Side-chain swaps in an antibody Fv against a Thermofilum FeoA-like protein

The target is the ferrous iron transporter FeoA-like domain-containing protein from Thermofilum.

Target sequence: MSKRTALAYVPPGSIVKVIDVSGGYGSIRRLYEMGIVPGSEVKVVFNSAGPTVLEKNGTRIAIGKGLAMKVIVEVLSHE

Starting Fv, with VH and VL each numbered sequentially: VH: QVQLQESGPGLVKPSQTLSLTCSFSGFSFSTDIVSIGWIRQPSGKGLEWLAYIWSNGDVNYNPSLKSRLTISKDTSKNQVSLKITSVTAADTAVYFCARRQRGTAAYWGQGTLVTVSS VL: DIQMTQSTSSLSASVGDRVTITCRASQRISNYLAWYQQKPGKAVKLLIYYASSLASGVPSRFSGSGSGTDYTLTISSLQQEDFATYFCQQYFLGLRTFGQGTKLEIK

Structure prediction before any mutation:
Amino acid sequence: MSKRTALAYVPPGSIVKVIDVSGGYGSIRRLYEMGIVPGSEVKVVFNSAGPTVLEKNGTRIAIGKGLAMKVIVEVLSHE
Amino acid sequence: QVQLQESGPGLVKPSQTLSLTCSFSGFSFSTDIVSIGWIRQPSGKGLEWLAYIWSNGDVNYNPSLKSRLTISKDTSKNQVSLKITSVTAADTAVYFCARRQRGTAAYWGQGTLVTVSS
Amino acid sequence: DIQMTQSTSSLSASVGDRVTITCRASQRISNYLAWYQQKPGKAVKLLIYYASSLASGVPSRFSGSGSGTDYTLTISSLQQEDFATYFCQQYFLGLRTFGQGTKLEIK
């Protein structure tokens, strides 16, 4: 059930848990400012060839594909 | 199960390049999202993180050592290598290979001693 | 650079004792703290991650606590196999530094 993947590959409607970040300090700091940190849960709203759109705490956040490729997640559910 | 084993030269002369290899089993770079890295411990001293490499090729270096470190992987052989250039006696340590999980070193090898001496 | 200080370099205790080992960070690290166990001739073992989460296969007598800059590892009833050196490590914002270690010895 708990398969790890990059956030950039997660289908819309999925709820994921952030496990780790493969990027450097700049990427991590930007993600932290958005509340995308290890241990947190987010919902994938849209996921196209361009940006990945997440929902966290009722707020939508758009993340570029390069940054989304560096966020390692486990899929918790699909809906 | 997850196993990691370090291989190194034992003895390296100052100013040379130290090369280490970590061979692992129980998981694969080709099928898993994993990170393997290196931590060292000088005799009677604490631990110092060196680098991690991810299956996707991303690398994370200790900034204080980055200019002397190169980490690389060989996916088909399930191996990760570390090179440290321009070694001095300060690089004498036990070198551990480790698998990163949830940001931490969850699995460790037994370590290999490298001595830098004339 | 975040320094990790373990104020006690060695600690003597008896089997059955409750033992606490402390670790202080030079700045807040948002609970991104791990505890490791090291014995001579053996692979290092992860005990605790994220300040209080028990790693897989670690006995429940180990627990972690703390927040901000001050963190503790507790062994509720010391066993003979628990005599070892214990390290804390911070991993906040992708940096990684270790405390200098606390050696737990038989009294």
């Amino acid at each position: 059930m708990s398969k790890r993947t990059a956030l950039a590959y997660v289908p819309p409607g999925s709820i994921v848990k952030v496990i780790d970040v493969s990027g450097g300090y700049g990427s991590i700091r930007r993600l932290y400012e958005m509340g995308i940190v290890p241990g947190s849960e987010v919902k994938v709203v849209f996921n196209s060839a361009g940006p990945t759109v997440l929902e966290k705490n009722g707020t939508r956040i758009a993340i570029g594909k390069g940054l989304a490729m560096k966020v390692i997640v486990e899929v918790l559910s699909h809906e | 199960q997850v196993q990691l084993q370090e291989s190194g030269p034992g003895l390296v002369k100052p100013s040379q390049t130290l090369s280490l290899t970590c061979s692992f089993s129980g998981f694969s770079f080709s099928t898993d999202i994993v990170s393997i890295g290196w931590i060292r411990q000088p005799s009677g001293k604490g631990l110092e993180w060196l680098a991690y490499i991810w299956s996707n090729g991303d690398v994370n270096y200790n900034p204080s050592l980055k200019s002397r470190l190169t980490i690389s992987k060989d996916t088909s052989k399930n191996q990760v290598s570390l090179k440290i250039t321009s070694v001095t006696a300060a690089d004498t340590a036990v070198y551990f290979c480790a698998r990163r999980q949830r940001g931490t070193a969850a699995y460790w090898g037994q370590g290999t001693l490298v001595t830098v001496s004339s | 650079d975040i320094q990790m200080t373990q104020s006690t370099s060695s600690l003597s205790a008896s089997v059955g004792d409750r033992v606490t080992i402390t670790c202080r960070a030079s700045q807040r690290i948002s609970n991104y703290l791990a505890w490791y166990q090291q014995k001579p001739g053996k692979a290092v073992k992860l005990l605790i991650y994220y300040a209080s989460s028990l790693a897989s296969g670690v006995p429940s007598r180990f627990s972690g606590s703390g927040s901000g800059t001050d963190y503790t590892l507790t062994i509720s009833s010391l066993q003979q196999e628990d005599f070892a050196t214990y390290f804390c490590q911070q991993y906040f914002l992708g940096l990684r530094t270790f405390g200098q270690g606390t050696k737990l010895e038989i009294k």

All structures and binding effects described here are computed predictions, not experimental measurements.

1. Q: What does VH Asn60→Gln do in CDR-H2? A: It is predicted to impair binding severely, and the starting design remains the incumbent. Asn60 hydrogen-bonds to the backbone of target Ser22, whereas the Gln variant cannot be placed reliably on the target. Both side chains carry an amide, so the likely problem is that an extra methylene moves it out of position.

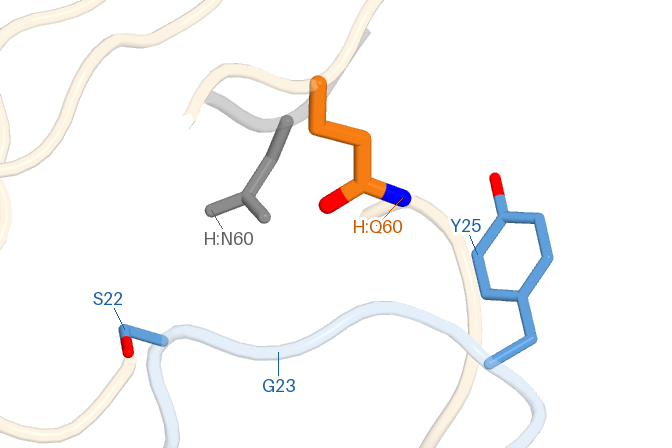
VH Asn60→Gln is overlaid on the earlier pose near target Ser22, Gly23 and Tyr25, with the old side chain gray, the new one orange and target residues blue. In every panel, a dashed line is a polar contact in that particular model; a bond that most other predictions lack is treated as absent in the text.

2. Q: How do VH Ile33→Val and VH Ile36→Val fare together in CDR-H1? A: Computed binding goes up, and both swaps enter the incumbent. Ile33 rests against target Thr5 and Ile72, while Val33 keeps Ile72 and meets Arg4 instead. Position 36 has no lasting target contact in either form, and VL Leu95 loses its contact with target Tyr25. The smaller side chains may let the loop settle better, but neither swap can be credited alone.

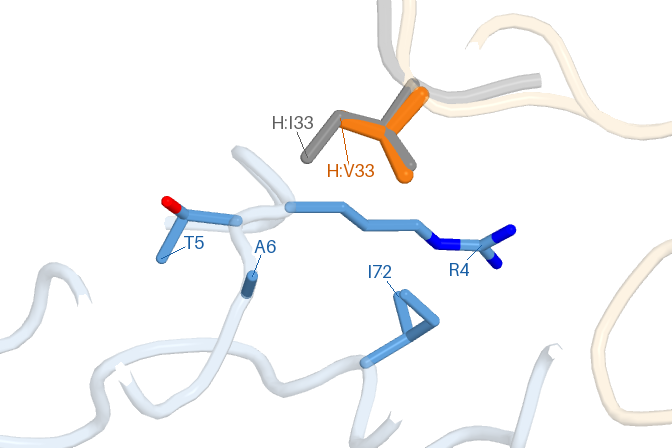
VH Ile33→Val is shown with target Arg4, Thr5, Ala6 and Ile72.

3. Q: What follows from VH Asp58→Leu in CDR-H2 with VH Gly103→Ile in CDR-H3? A: The pair is strongly disfavored by the calculation and is dropped. Asp58 lies against target Ser22, hydrogen-bonds to it and forms a salt bridge with target Lys70. The Gly103 backbone bonds to target Asp20. The variant has no dependable binding geometry. Leucine cannot make the carboxylate's polar contacts, and isoleucine may crowd CDR-H3, so either could be responsible.

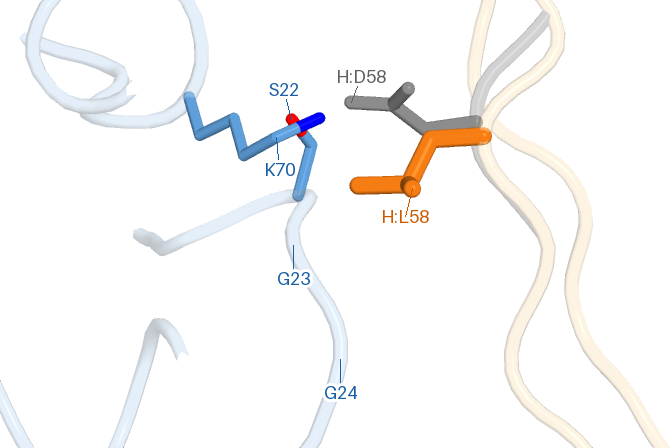
VH Asp58→Leu is overlaid on the earlier pose beside target Ser22, Gly23, Gly24 and Lys70.

4. Q: What is the effect of VH Ser35→Ala in CDR-H1? A: The modelled interaction gets stronger, and Ala35 is carried forward. Neither residue makes a persistent contact with the target, so the interface does not explain the gain. Removing the hydroxyl might suit the antibody's own packing.

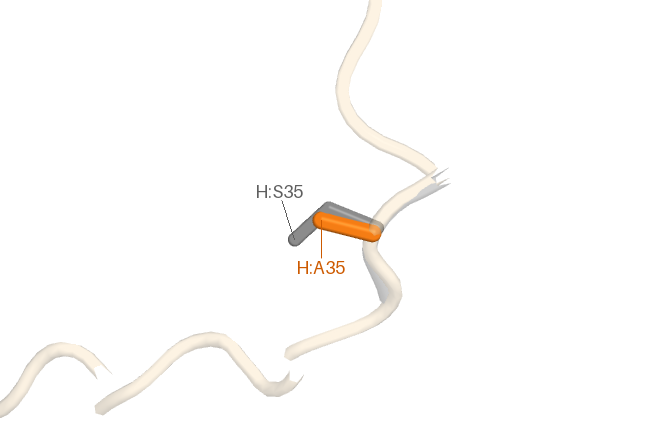
VH Ser35→Ala is shown with no target residue near enough to draw.

5. Q: What happens with VH Gln101→Trp in CDR-H3 plus VL Tyr32→Leu in CDR-L1? A: This variant is expected to be a weaker binder, so the incumbent stays. Gln101 only grazes target Arg4, while Trp101 lies against it. VL Tyr32 rests on target Pro38 and hydrogen-bonds to its backbone. Leu32 contacts target Pro38 and Tyr32 but cannot make that bond. VL Tyr50 also gains contact with target Gly39. This step alone cannot say which swap is costly.

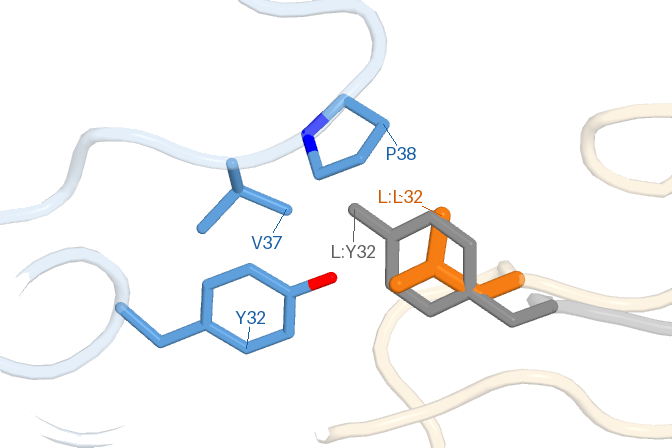
VL Tyr32→Leu is shown with target Tyr32, Val37 and Pro38.

6. Q: And what does VL Tyr32→Leu do by itself? A: Computed binding goes down, and the swap is set aside. Leucine again touches target Tyr32 and Pro38 without the backbone hydrogen bond. VL Tyr50 now bonds to the backbone of target Ile19 and leans on Pro38 and Gly39, yet this does not compensate. Position 32 seems to benefit from a polar group of its own, and leucine could account for the previous step's loss without any harm from tryptophan.

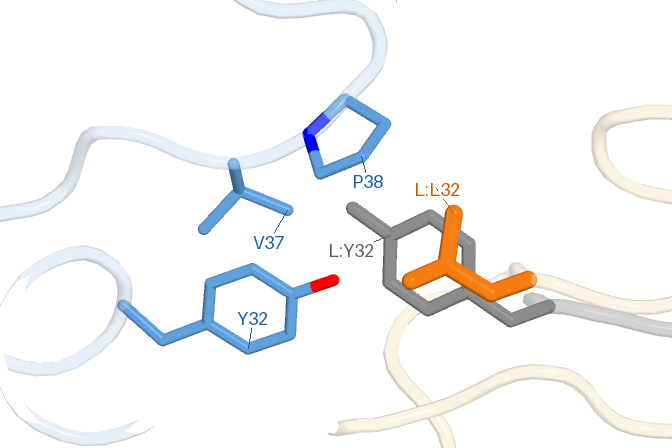
The single swap VL Tyr32→Leu appears beside target Tyr32, Val37 and Pro38.

7. Q: How does the design respond to VH Trp54→Gln in CDR-H2 and VL Leu93→Phe in CDR-L3? A: The modelled interaction gets much weaker, and neither swap is kept. Trp54 spreads over target Asp20, Ser22 and Ile72, while Leu93 nestles against the helical target residues Tyr25 and Tyr32. No trustworthy complex emerges for the variant. Losing the broad indole surface and forcing a larger ring against the helix are both plausible causes.

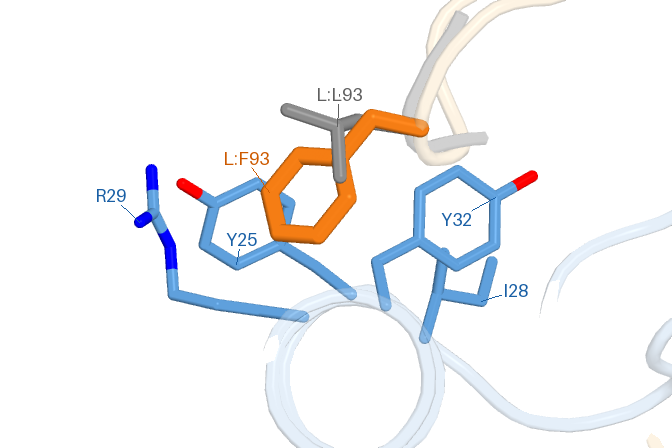
VL Leu93→Phe is overlaid on the earlier pose among target Tyr25, Ile28, Arg29 and Tyr32.

8. Q: What about VH Val33→Asp in CDR-H1 with VH Arg102→Val in CDR-H3? A: Together they are predicted to impair binding greatly, leaving the incumbent in place. Val33 sits against target Arg4 and Ile72, while Arg102 only skims target Ile19, Asp20 and Glu74. The variant's placement is uncertain. A carboxylate beside nonpolar Ile72 may be costly even with Arg4 nearby, although the loss of Arg102 could also matter.

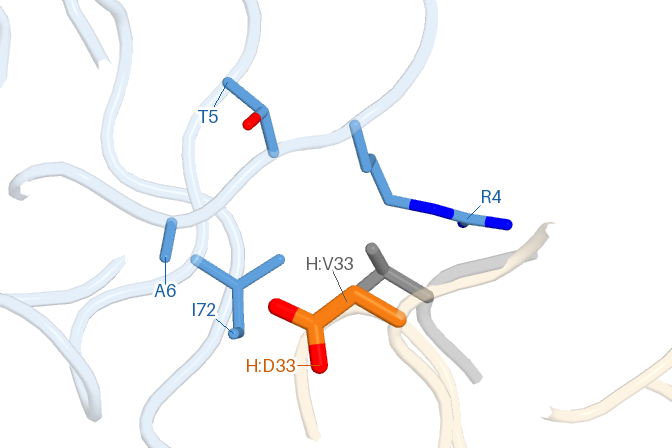
VH Val33→Asp is overlaid on the earlier pose near target Arg4, Thr5, Ala6 and Ile72.

9. Q: What does VH Arg100→Lys do in CDR-H3? A: Computed binding goes down sharply, and arginine stays. Arg100 forms a salt bridge with target Asp20 and a hydrogen bond to the backbone of target Val21. Lysine keeps the bridge but loses the backbone bond. Positive charge alone appears insufficient, probably because the wide guanidinium group can engage neighbouring strand residues at once.

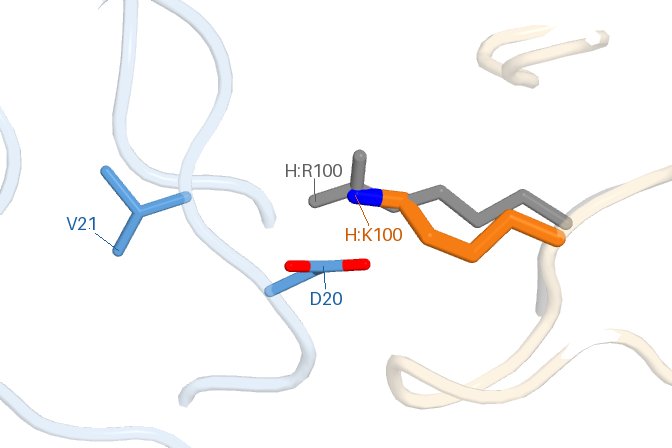
VH Arg100→Lys is shown with target Asp20 and Val21.

10. Q: What comes of pairing VH Asn56→Ile in CDR-H2 with VH Arg100→Asn? A: The combination is heavily disfavored by the calculation and is not retained. Asn56 makes only glancing contact with target Ser22 and Met69, while Arg100 holds target Asp20 and Val21. The variant has no reliable bound arrangement. Given step 9, a short, neutral residue at 100 is the likelier cause, but Ile56 is not tested separately.

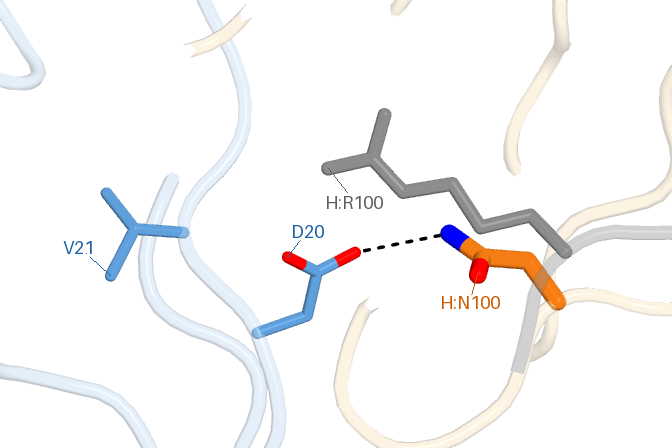
VH Arg100→Asn is shown with target Asp20 and Val21.

11. Q: How does VL Gly94→Pro fare in CDR-L3? A: The variant is expected to be a far weaker binder, and the incumbent is unchanged. Gly94 merely brushes target Ile28, yet with proline the Fv cannot be positioned with confidence. So light a contact hardly explains the loss. Proline restricts the backbone and may distort the loop that presents VL Phe92 and Leu93 to the target helix.

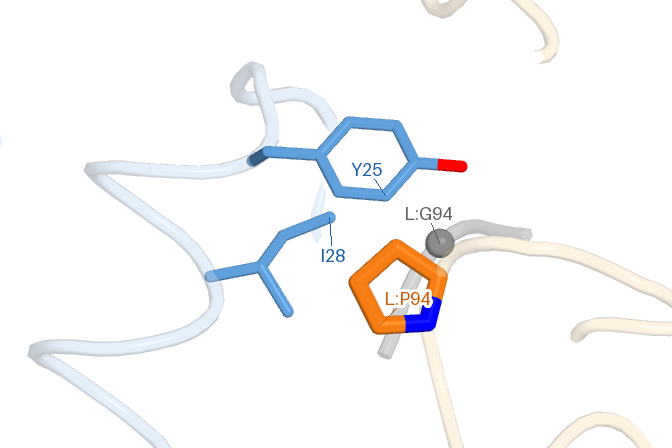
VL Gly94→Pro is shown with target Tyr25 and Ile28.

12. Q: What is the effect of VH Gln101→Asp in CDR-H3? A: It is predicted to improve binding and joins the incumbent. Where glutamine scarcely meets target Arg4, aspartate forms a salt bridge with it. VH Asn56 also gains a hydrogen bond to target Ser22. The benefit probably comes from turning a marginal neutral contact into a pairing of opposite charges.

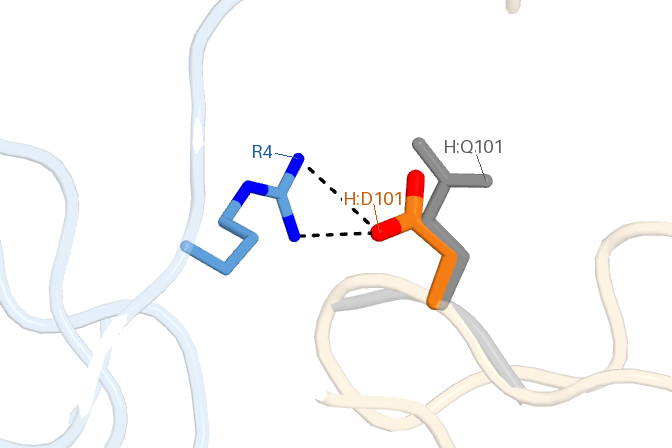
VH Gln101→Asp is shown with target Arg4.

13. Q: What happens with VL Tyr32→Glu in CDR-L1? A: Computed binding is about the same, so the incumbent keeps tyrosine. Glutamate gives up the contacts with target Pro38 and instead lies against target Tyr32 and hydrogen-bonds to it. Elsewhere, VH Asn60 loses a bond that it makes to the target Gly23 backbone in the incumbent. Read alongside leucine, this suggests that VL position 32 benefits from hydrogen bonding but can change partners.

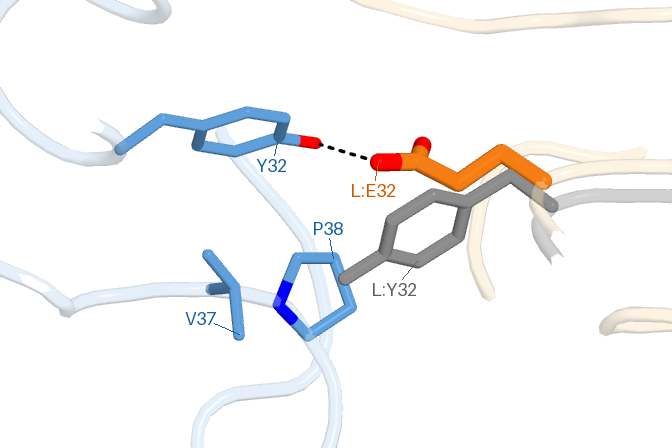
VL Tyr32→Glu is shown with target Tyr32, Val37 and Pro38.

14. Q: What follows from VH Gly103→Tyr in CDR-H3? A: The modelled interaction gets far weaker, and glycine is retained. The backbone bond to target Asp20 survives, and the ring adds contact with target Ile19, Asp20 and Pro38. VH Arg102 even gains a salt bridge with target Glu74, and the VL Phe92 backbone bonds to target Tyr32. These contacts do not explain the loss. Bulk here may strain the loop, which would also fit the isoleucine variant in step 3.

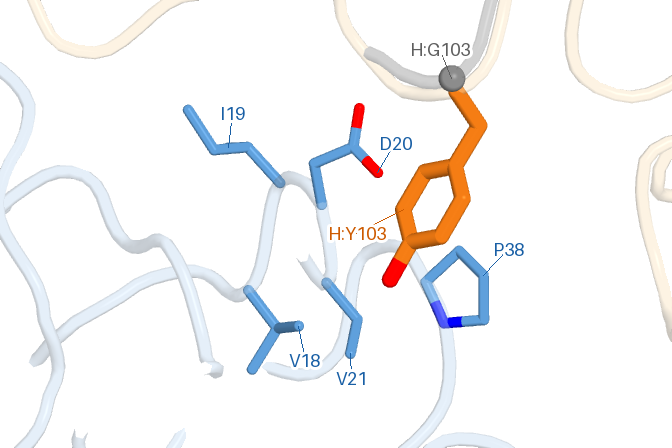
VH Gly103→Tyr is shown with target Val18, Ile19, Asp20, Val21 and Pro38.

15. Q: How does VH Asn60→Phe fare in CDR-H2? A: It is strongly disfavored by the calculation, and the incumbent stands. Asn60 hydrogen-bonds to the backbone of target Ser22 and Gly23, whereas phenylalanine only grazes target Gly23, Tyr25 and Ile28. VH Asn56 also loses its bond to Ser22, and VH Asp58 no longer rests against that residue. Together with step 1, this suggests that the site needs both polarity and a short reach.

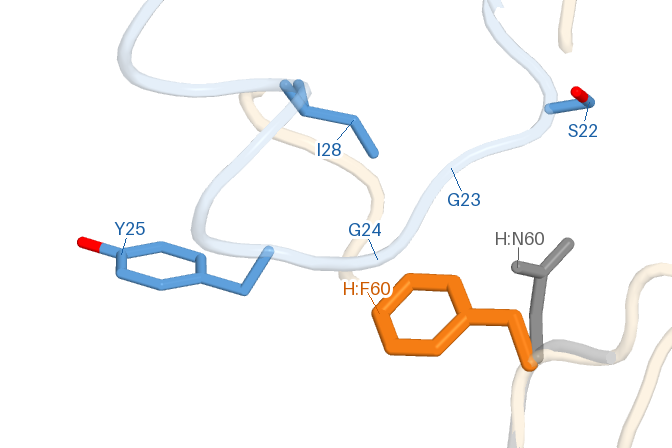
VH Asn60→Phe is shown with target Ser22, Gly23, Gly24, Tyr25 and Ile28.

The best design in the series is the incumbent from step 12, carrying VH Ile33→Val, Ser35→Ala, Ile36→Val and Gln101→Asp. It is expected to be a far stronger binder than the start, and its interface is predicted with confidence.

Final sequence: VH: QVQLQESGPGLVKPSQTLSLTCSFSGFSFSTDVVAVGWIRQPSGKGLEWLAYIWSNGDVNYNPSLKSRLTISKDTSKNQVSLKITSVTAADTAVYFCARRDRGTAAYWGQGTLVTVSS VL: DIQMTQSTSSLSASVGDRVTITCRASQRISNYLAWYQQKPGKAVKLLIYYASSLASGVPSRFSGSGSGTDYTLTISSLQQEDFATYFCQQYFLGLRTFGQGTKLEIK

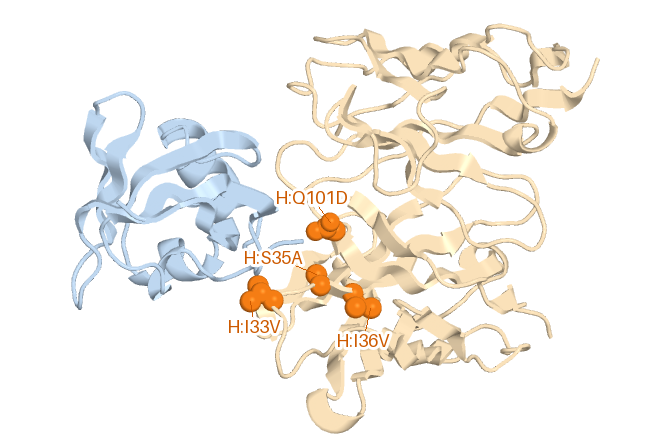
The whole final complex is shown with the target pale blue, the binder pale orange and the side chains that differ from the start as orange spheres.

The predictions favor a binder with closely fitted polar contacts along target Asp20 to Gly23. In VH, that means arginine at 100 for target Asp20 and Val21, glycine at 103 with its backbone bonded to Asp20, and short polar side chains at 56, 58 and 60 around target Ser22. Acidic residues meet the flanking positive charges, with VH Asp58 facing target Lys70 and VH Asp101 facing target Arg4.

Around this core, the favored design covers target Ile72 with a compact VH Val33 and a broad VH Trp54, and keeps small nonpolar residues at VH 35 and 36. VL Phe92 and Leu93 offer nonpolar surface to target Tyr32, with Leu93 also reaching Tyr25, while VL position 32 does best with a side chain that can hydrogen-bond. The calculations argue against lengthening VH Asn60, substituting lysine for VH Arg100, adding bulk at VH Gly103 or putting proline at VL 94. On this surface, neither a similar side chain nor a larger set of contacts guarantees that predicted binding holds up.